# Mutating a nanobody against a bacterial HEPN domain-containing protein

The target was a bacterial HEPN domain-containing protein: MKEDDIRILIQYRMEQADTALADAKFLIDGQRSPQSIVNRSYYAMFYAALALLQCQTKTPSKHTGVISLFDTEFVLKGVFPKELSKNFHKAFELRQKSDYRVMKKISAEQALDTWRKAREFVVALKNHVPP

The starting nanobody, numbered sequentially along its chain, was: QVQLQESGGGLVQAGGSLRLSCTYSGQTKYTAVFGWFRQAPGKERETVATISSVFGWTQYADAVKGRFTISRDNAKDTVYLEMNSLKPEDTAVYYCASRNYSSTPGQYDNWGQGTQVTVSS

Folding the sequences together gives this model.
Amino acid sequence: MKEDDIRILIQYRMEQADTALADAKFLIDGQRSPQSIVNRSYYAMFYAALALLQCQTKTPSKHTGVISLFDTEFVLKGVFPKELSKNFHKAFELRQKSDYRVMKKISAEQALDTWRKAREFVVALKNHVPP
Amino acid sequence: QVQLQESGGGLVQAGGSLRLSCTYSGQTKYTAVFGWFRQAPGKERETVATISSVFGWTQYADAVKGRFTISRDNAKDTVYLEMNSLKPEDTAVYYCASRNYSSTPGQYDNWGQGTQVTVSS
């Protein structure tokens, strides 16, 4: 497996993360659905985590697999602080509530907070990849 | 705080080799990237090579590709710069630096004091 091929895959996934953050920002600026903002913010975190997981592990097929491996491969090993894991889990939980039968509304404030934490998460993961 | 200390600089003939060492200590848990930088008199400091702390991925300035190798030995808490085929234009003070996961993009937060490398004709 060539190092250059791995770097290309990681860059592609980080671009997906950036696009999701930008989409969420566009939705925030347009005062659109908090649920949509949380959805895009969660996917930004998901793509960044997936980018880091692809270099040395199997690509998990389920969202819970990505979150679990992020925790075991990085957070438990001390690469990132627990706060990044908490933010990732919270975003996943909020996205699940918005996508299913739950009638609770996500506030504009919760959506904005999720986006801010997603931006912090993406920056943290990207800082481990040389420019 | 991360503490960085360079060693291994000196005088060498053109075409020769040197190995620089950077020993790190302190709060290194969250370090994302280590780098070697250099500054010649009257010039701006420039990136020479970087290494990702977790993945071991490296990057090199065009001027040193194929001649310099950055590596890391976690057991010794040390980052190396192996410099081969040295040229007079490689003459500079070489600095070790690091940044962690939360650093401002493009900024290195921790710097060593530097070690002089002089390449004579």

All structures and outcomes described here were computed with a structural model, so they are plausible predictions that no experiment has checked.

## Design 1: T31P/R99P/N100D/Y101G

T31P/R99P/N100D/Y101G was predicted to weaken binding greatly, and the starting nanobody remained the current lead. Binder Tyr101 in CDR3 had rested against target Phe80, Pro81, Leu84 and Ala124, while binder Arg99 hydrogen-bonded to target Asn127. The mutant could not be placed reliably on the target. Glycine probably left that hydrophobic patch uncovered, and the prolines may have distorted the loops, but no mutation was tested alone.

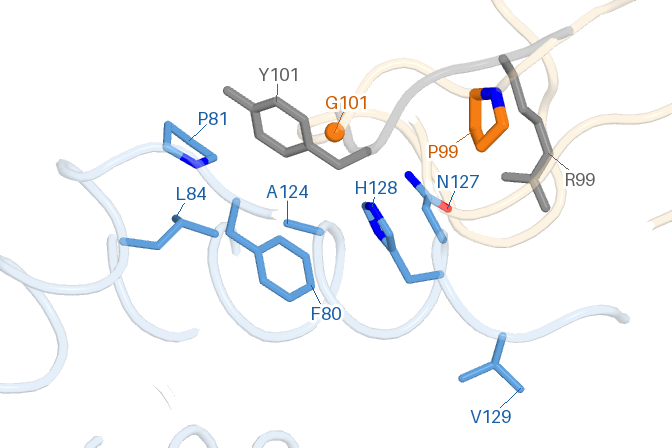
Y101G and R99P near target Phe80, Pro81, Leu84 and Asn127, with old side chains in gray, new ones in orange and target residues in blue. These views use one predicted model apiece and draw its polar contacts as dashes; the text counts only contacts that most of the models share.

## Design 2: T31K/S52D/S102A

T31K/S52D/S102A was predicted to impair binding severely and was dropped. In the current lead, binder Ser52 in CDR2 hydrogen-bonded to the backbone of target His128, while binder Thr31 and Ser102 only grazed the target. No dependable complex emerged for the mutant. A charged aspartate may have been costly to bury beside the target backbone.

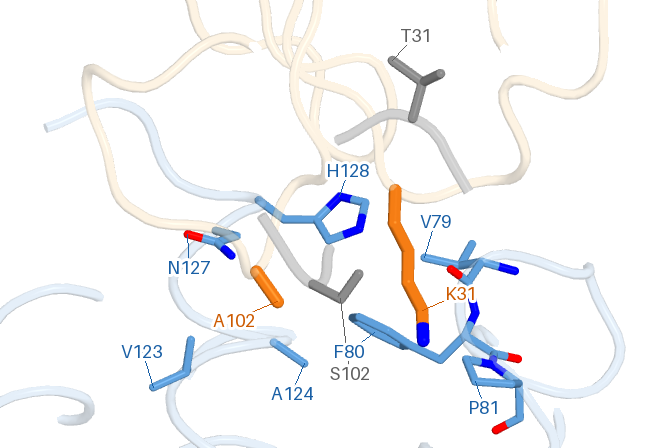
S102A and T31K, overlaid on the current lead's pose, near target Pro81, Asn127 and His128.

## Design 3: S52D/S103P

The pair S52D/S103P was predicted to weaken binding sharply and was discarded. It gave no trustworthy binding mode. The backbone of binder Ser103 had hydrogen-bonded to target Asn127, and proline, with its constrained ring and no amide hydrogen, could have disrupted that bond. S52D also remained a suspect, having now appeared in two large losses.

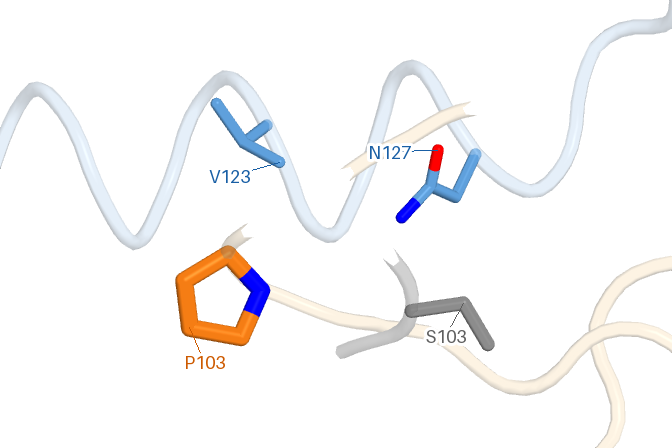
S103P, superimposed on the current lead's pose, beside target Val123 and Asn127.

## Design 4: F55L/R99Y/S103N

With F55L/R99Y/S103N, binding was predicted to be much weaker, so the current lead stood. Binder Phe55 had lain against target Leu52, Cys55 and Phe74, and binder Arg99 and Ser103 had both bonded to target Asn127. Losing the arginine's hydrogen bond was one possible cause, but the mutant's placement was too uncertain to tell.

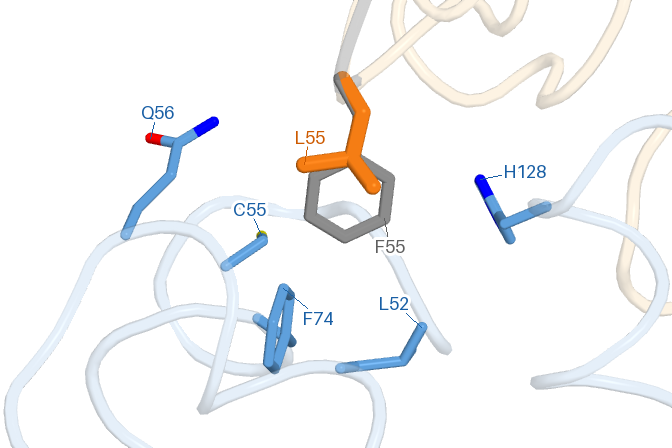
F55L, overlaid on the current lead's pose, among target Leu52, Cys55 and Phe74.

## Design 5: S53V/N100R

S53V/N100R was predicted to strengthen binding, and this design became the current lead. Binder Ser53 had brushed target His128, whereas Val53 made no consistent contact. Binder Arg100 only skimmed target Asn127, as the asparagine had. These contacts did not explain the gain, which may have come from an effect on loop shape.

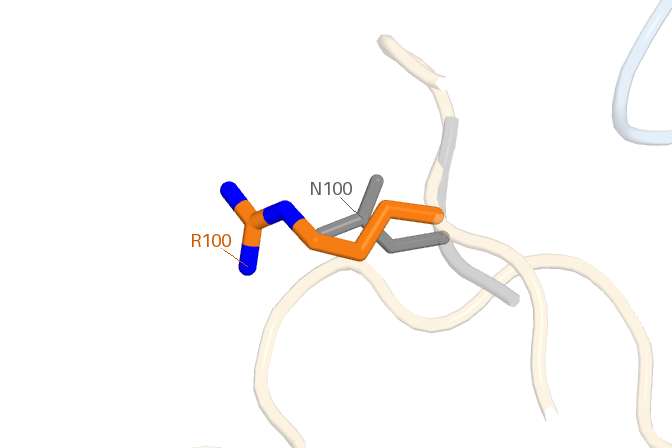
N100R, with no target residue near enough to be drawn.

## Design 6: S103V/T104P

Adding S103V/T104P was predicted to impair binding, and the pair was set aside. Binder Val103 kept the backbone hydrogen bond to target Asn127, and Pro104 came lightly against the same residue. Elsewhere, binder Ser52 lost its bond to target His128, binder Ala32 left target Asn127, and binder Tyr101 left target Leu84. Such scattered losses suggested a shift in how the nanobody sat.

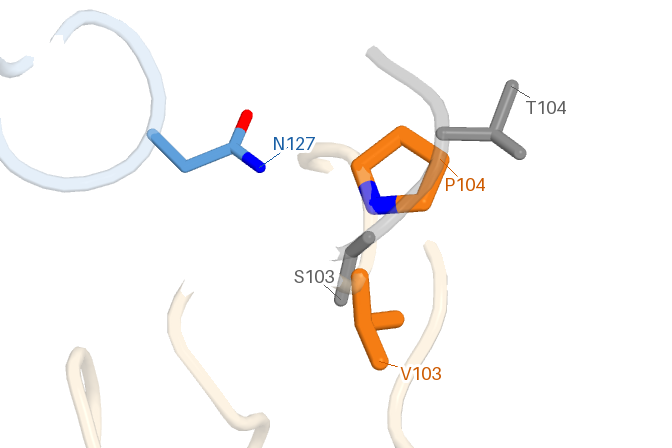
S103V and T104P beside target Asn127.

## Design 7: S102Y/Q107E

S102Y/Q107E was predicted to weaken binding greatly and was not kept. Binder Tyr102 made only the serine's glancing contact with target Asn127, and position 107 had no stable contact before or after. Binder Trp57 gained target Val129, but binder Tyr30 and Ala32 lost target Gly78 and Asn127, respectively. The new ring added bulk without finding a surface to cover, though the added charge could also have mattered.

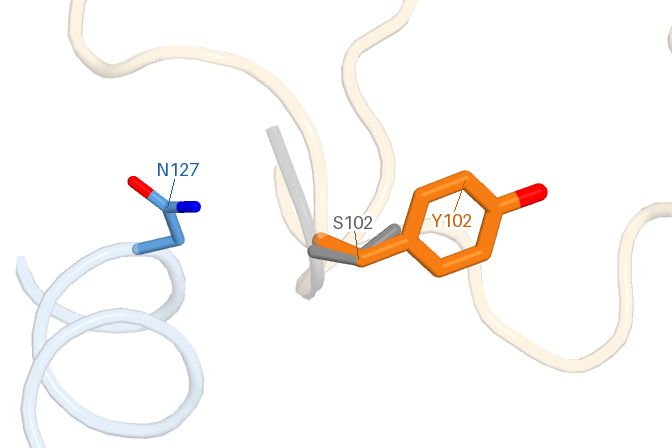
S102Y next to target Asn127.

## Design 8: Y30S/W57K/S102L

Y30S/W57K/S102L was predicted to impair binding heavily, leaving the current lead in place. Binder Tyr30 had covered the target loop from Gly78 to Pro81, and binder Trp57 had leaned on target Arg7, Ile10, Cys55 and Pro130. The mutant had no reliable docked position. Removing both aromatics probably cost much buried surface, and lysine may have been repelled by target Arg7.

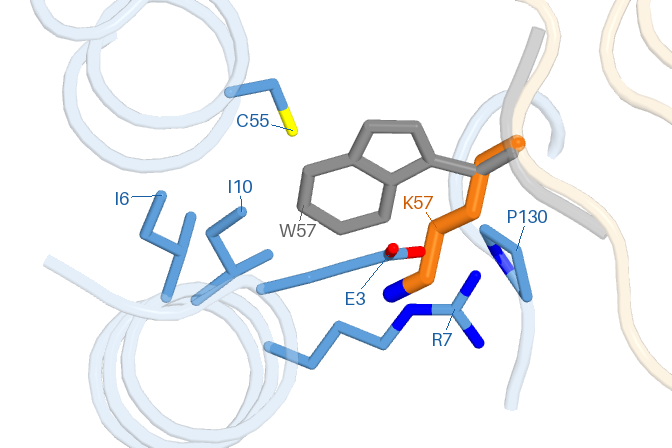
W57K, superimposed on the current lead's pose, near target Arg7, Ile10, Cys55 and Pro130.

## Design 9: Y30F/F55L/R100M

Y30F/F55L/R100M was predicted to leave binding about unchanged and was not adopted. Binder Phe30 covered the same target loop as tyrosine, suggesting that the hydroxyl was dispensable. Binder Leu55 held on to target Leu52 and Cys55 while trading Gln56, Phe74 and His128 for Val129, and binder Val54 picked up target His128. Binder Met100 stayed peripheral. Leucine thus seemed tolerable at 55, which pointed to R99Y or S103N as the likelier trouble in design 4.

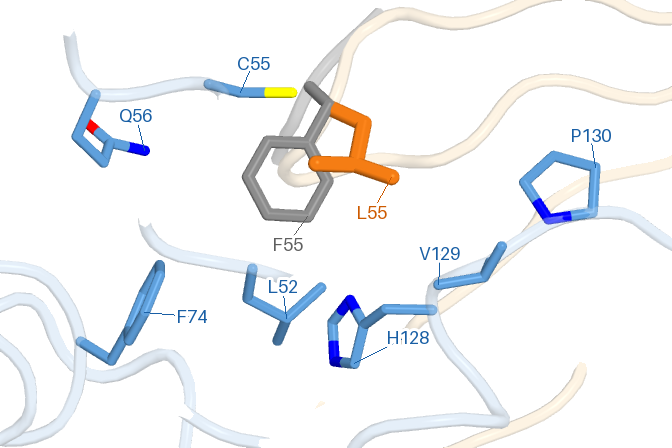
F55L among target Leu52, Cys55, Phe74 and Val129.

## Design 10: S102Y/T104P

Combining S102Y/T104P was predicted to weaken binding markedly, so the current lead was retained. Binder Tyr102 again only grazed target Asn127, and binder Pro104 had no lasting contact. Binder Ala32, Tyr101 and Pro105 lost their packing against target Asn127, Leu84 and Val123, respectively. Together with design 7, this suggested that tyrosine at 102 disturbed the seating of the loops.

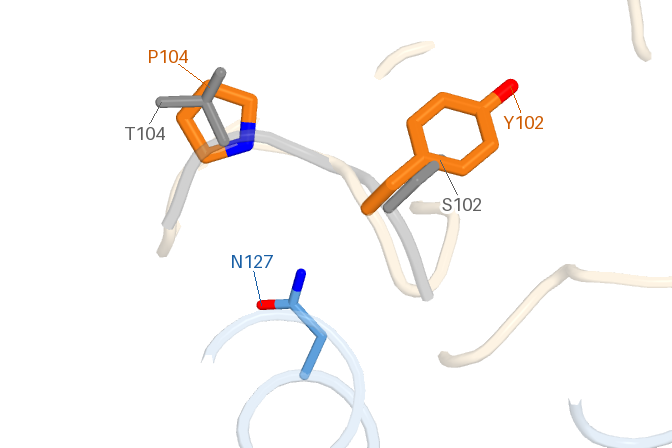
S102Y and T104P near target Asn127.

## Design 11: T31I/V54L/T104P/P105N

T31I/V54L/T104P/P105N was predicted to improve binding, and all four mutations passed into the current lead. Binder Leu54 kept the valine's contact with target Val79 and also reached target Phe74, which binder Phe55 gave up. Binder Trp57 gained target Glu3, while binder Ile31 remained marginal.

In CDR3, neither Pro104 nor Asn105 steadily touched the target, and the old contact with target Val123 disappeared. In designs 6 and 10, T104P had created consecutive prolines. Here the proline effectively moved back one place, which may have suited the loop better.

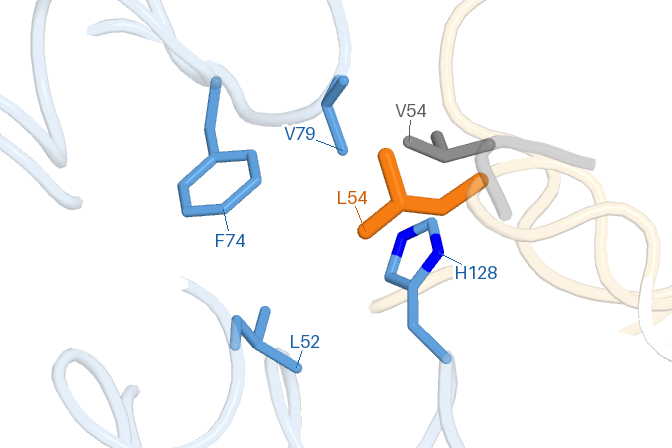
V54L near target Leu52, Phe74, Val79 and His128.

## Design 12: S52G/L54V/S103T

S52G/L54V/S103T was predicted to strengthen binding greatly and became the current lead. Binder Gly52 gave up the serine's hydrogen bond to target His128, while the restored Val54 sat against target Val79 and His128. Binder Thr103 preserved the backbone bond to target Asn127.

Binder Phe55 regained target Gln56 and Phe74, and binder Arg99 bonded to target Asn127 again, although binder Tyr30 lost target Gly78 and binder Trp57 lost target Glu3 and Ile6. Removing the side chain at 52 may have let CDR2 settle more snugly, consistent with the poor showing of aspartate there, but the credit could not be divided among the mutations.

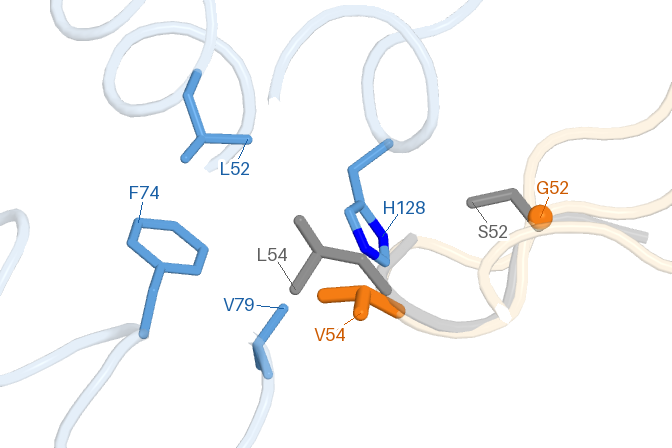
L54V and S52G near target Phe74, Val79 and His128.

## Design 13: I31Q/Y101E

I31Q/Y101E was predicted to impair binding severely and was rejected. Binder Glu101 kept the backbone bond to target Asn127 and still met target Phe80, Pro81 and Ala124, but no longer reached Leu84. Binder Gln31 lost a faint contact with target His128. Although most contacts survived, a carboxylate now lay on a hydrophobic patch, where shedding its water was probably expensive.

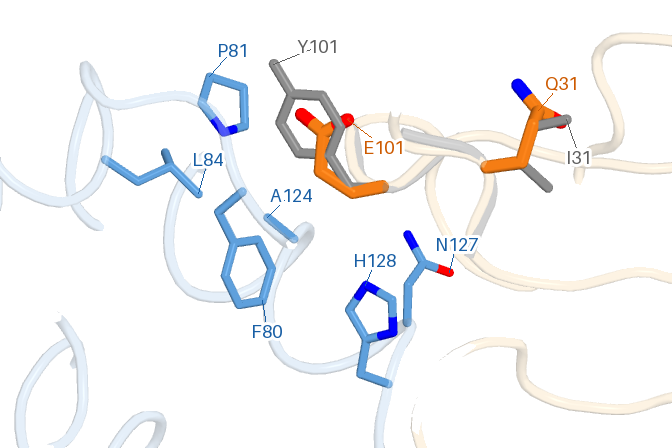
Y101E and I31Q with target Phe80, Pro81, Leu84, Ala124 and His128.

## Design 14: Y101M/T103H

Binding was predicted to weaken with Y101M/T103H, and neither mutation was kept. Binder Met101 touched target Phe80, Ala124 and His128 but missed Pro81 and Leu84. Both mutated positions retained their backbone bonds to target Asn127, whereas binder Arg100 lost its own and binder Phe55 left target Gln56. Methionine matched the patch's greasy character, but probably covered it less well than a flat ring.

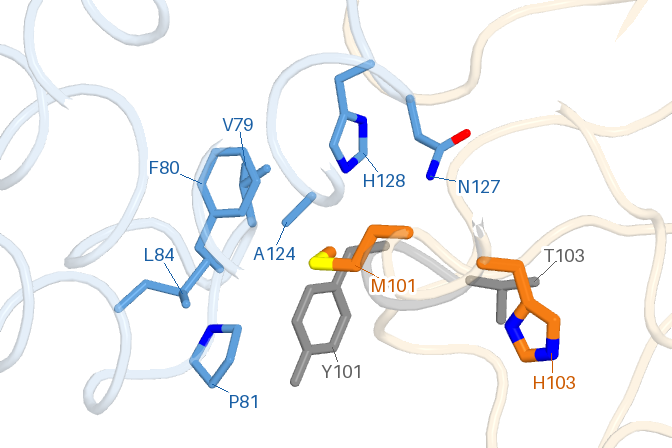
Y101M and T103H with target Phe80, Pro81, Leu84 and Asn127.

## Design 15: F55R/Y101A

F55R/Y101A was predicted to weaken binding drastically, and the current lead stayed. Binder Phe55 had nestled among target Leu52, Cys55, Gln56 and Phe74, while binder Tyr101 covered the patch around target Phe80. No credible complex was found for the mutant. Putting a charge into one largely nonpolar site while emptying the other probably removed both anchors.

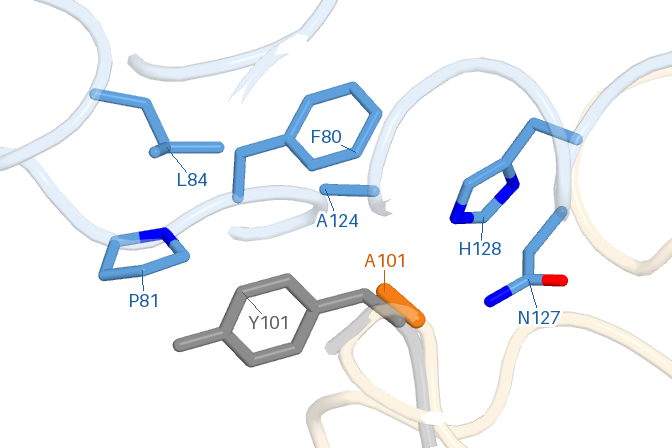
Y101A facing target Phe80, Pro81, Leu84 and Ala124.

## Design 16: Y30S/R99I/S102Y/N105P

Y30S/R99I/S102Y/N105P was predicted to impair binding greatly and went no further. Binder Ser30 lost the tyrosine's hold on target Val79, Phe80 and Pro81, and binder Ile99 could not replace the arginine's hydrogen bond to target Asn127. Binder Tyr102 stayed at the fringe, and binder Tyr101 lost target Leu84. Binder Pro105 gained packing against target Lys126, and the backbone of binder Thr58 bonded to target Arg7, apparently too little to compensate.

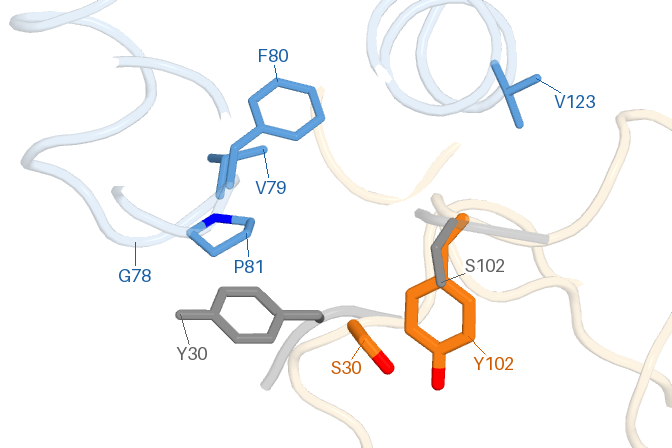
Y30S and S102Y near target Val79, Phe80, Pro81 and Val123.

## Design 17: V33P/N105T

V33P/N105T was predicted to weaken binding and was not carried forward. Binder Thr105 formed a new hydrogen bond to target Asn127, and binder Tyr30 regained target Gly78. Binder Pro33 only brushed target Asn127, as valine had, but its neighbor Ala32 lost target His128. Proline may have strained the base of CDR1 by more than the new bond was worth.

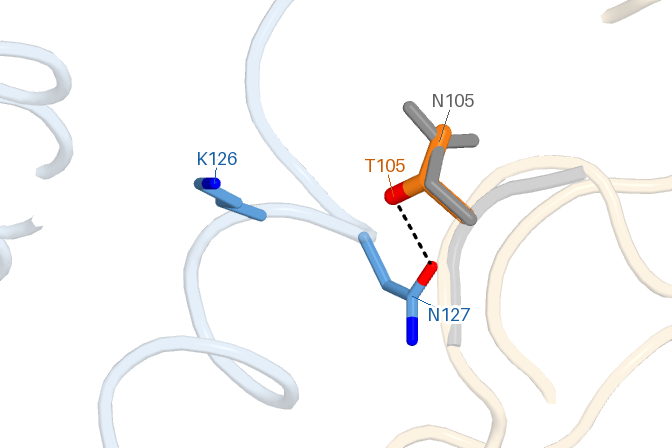
N105T beside target Lys126 and Asn127.

## Design 18: F55Y/Y101V/S102H/N105K

F55Y/Y101V/S102H/N105K was predicted to impair binding and did not replace the current lead. Binder Tyr55 added hydrogen bonds to target Gln56 and the backbone of target Leu52, and binder Lys105 bonded to the backbone of target Lys126. Binder His102 remained peripheral. However, binder Val101 fell short of target Pro81 and Leu84, and binder Arg100 lost its backbone bond to target Asn127. The added polar bonds seemingly could not make up for these losses.

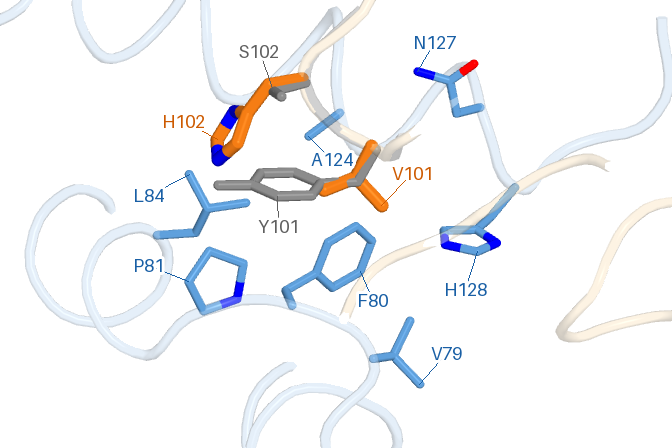
Y101V and S102H near target Phe80, Pro81, Leu84 and Ala124.

## The resulting nanobody and what the predictions favor

Design 12 was the best overall, with a confidently modelled interface and much stronger predicted binding than the start. It carried T31I/S52G/S53V/N100R/S103T/T104P/P105N, giving this sequence: QVQLQESGGGLVQAGGSLRLSCTYSGQTKYIAVFGWFRQAPGKERETVATIGVVFGWTQYADAVKGRFTISRDNAKDTVYLEMNSLKPEDTAVYYCASRRYSTPNGQYDNWGQGTQVTVSS

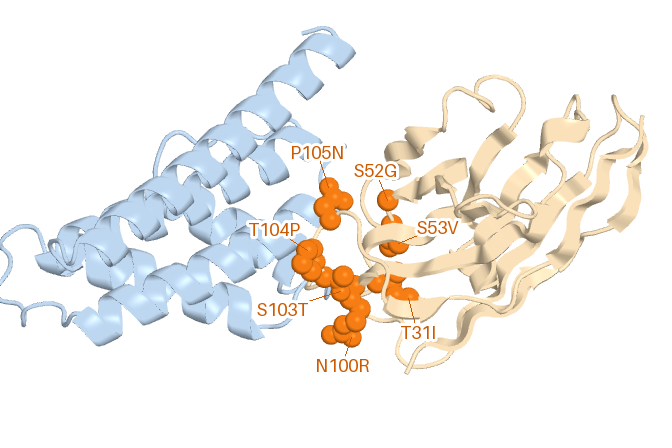
The whole final complex, with the target in pale blue, the binder in pale orange and side chains that differ from the start as orange spheres.

The predictions favor a binder that covers this target's nonpolar patches with large hydrophobic side chains. The best-supported case is binder Tyr101, against target Phe80, Pro81, Leu84 and Ala124: every design replacing it fared worse, though always with other mutations present. Binder position 30 appears to want an aromatic ring against target Val79 to Pro81. Position 55 suits phenylalanine or leucine against target Leu52 and Cys55, with binder Val54 covering target Val79 nearby. Binder Trp57, which ended up along target Val129 to Pro131 and bonded to the backbone of His128, also seems worth keeping.

The polar center is target Asn127, held by the side chain of binder Arg99 and the backbones of Arg100, Tyr101 and Thr103. Because so much of this relies on backbone, the shape of CDR3 probably matters a great deal. The predicted gains came from keeping the aromatic anchors and adjusting residues around them, in combinations that included glycine at 52, threonine at 103 and a single proline at 104.

The predictions argue against charge at binder positions 52, 55, 57 and 101, small residues at 30 and 101, tyrosine at 102, and replacing Arg99. Designs with proline at 33, 99 or 103, or at both 104 and 105, also lost ground. Extra hydrogen bonds did not rescue designs that gave up hydrophobic packing.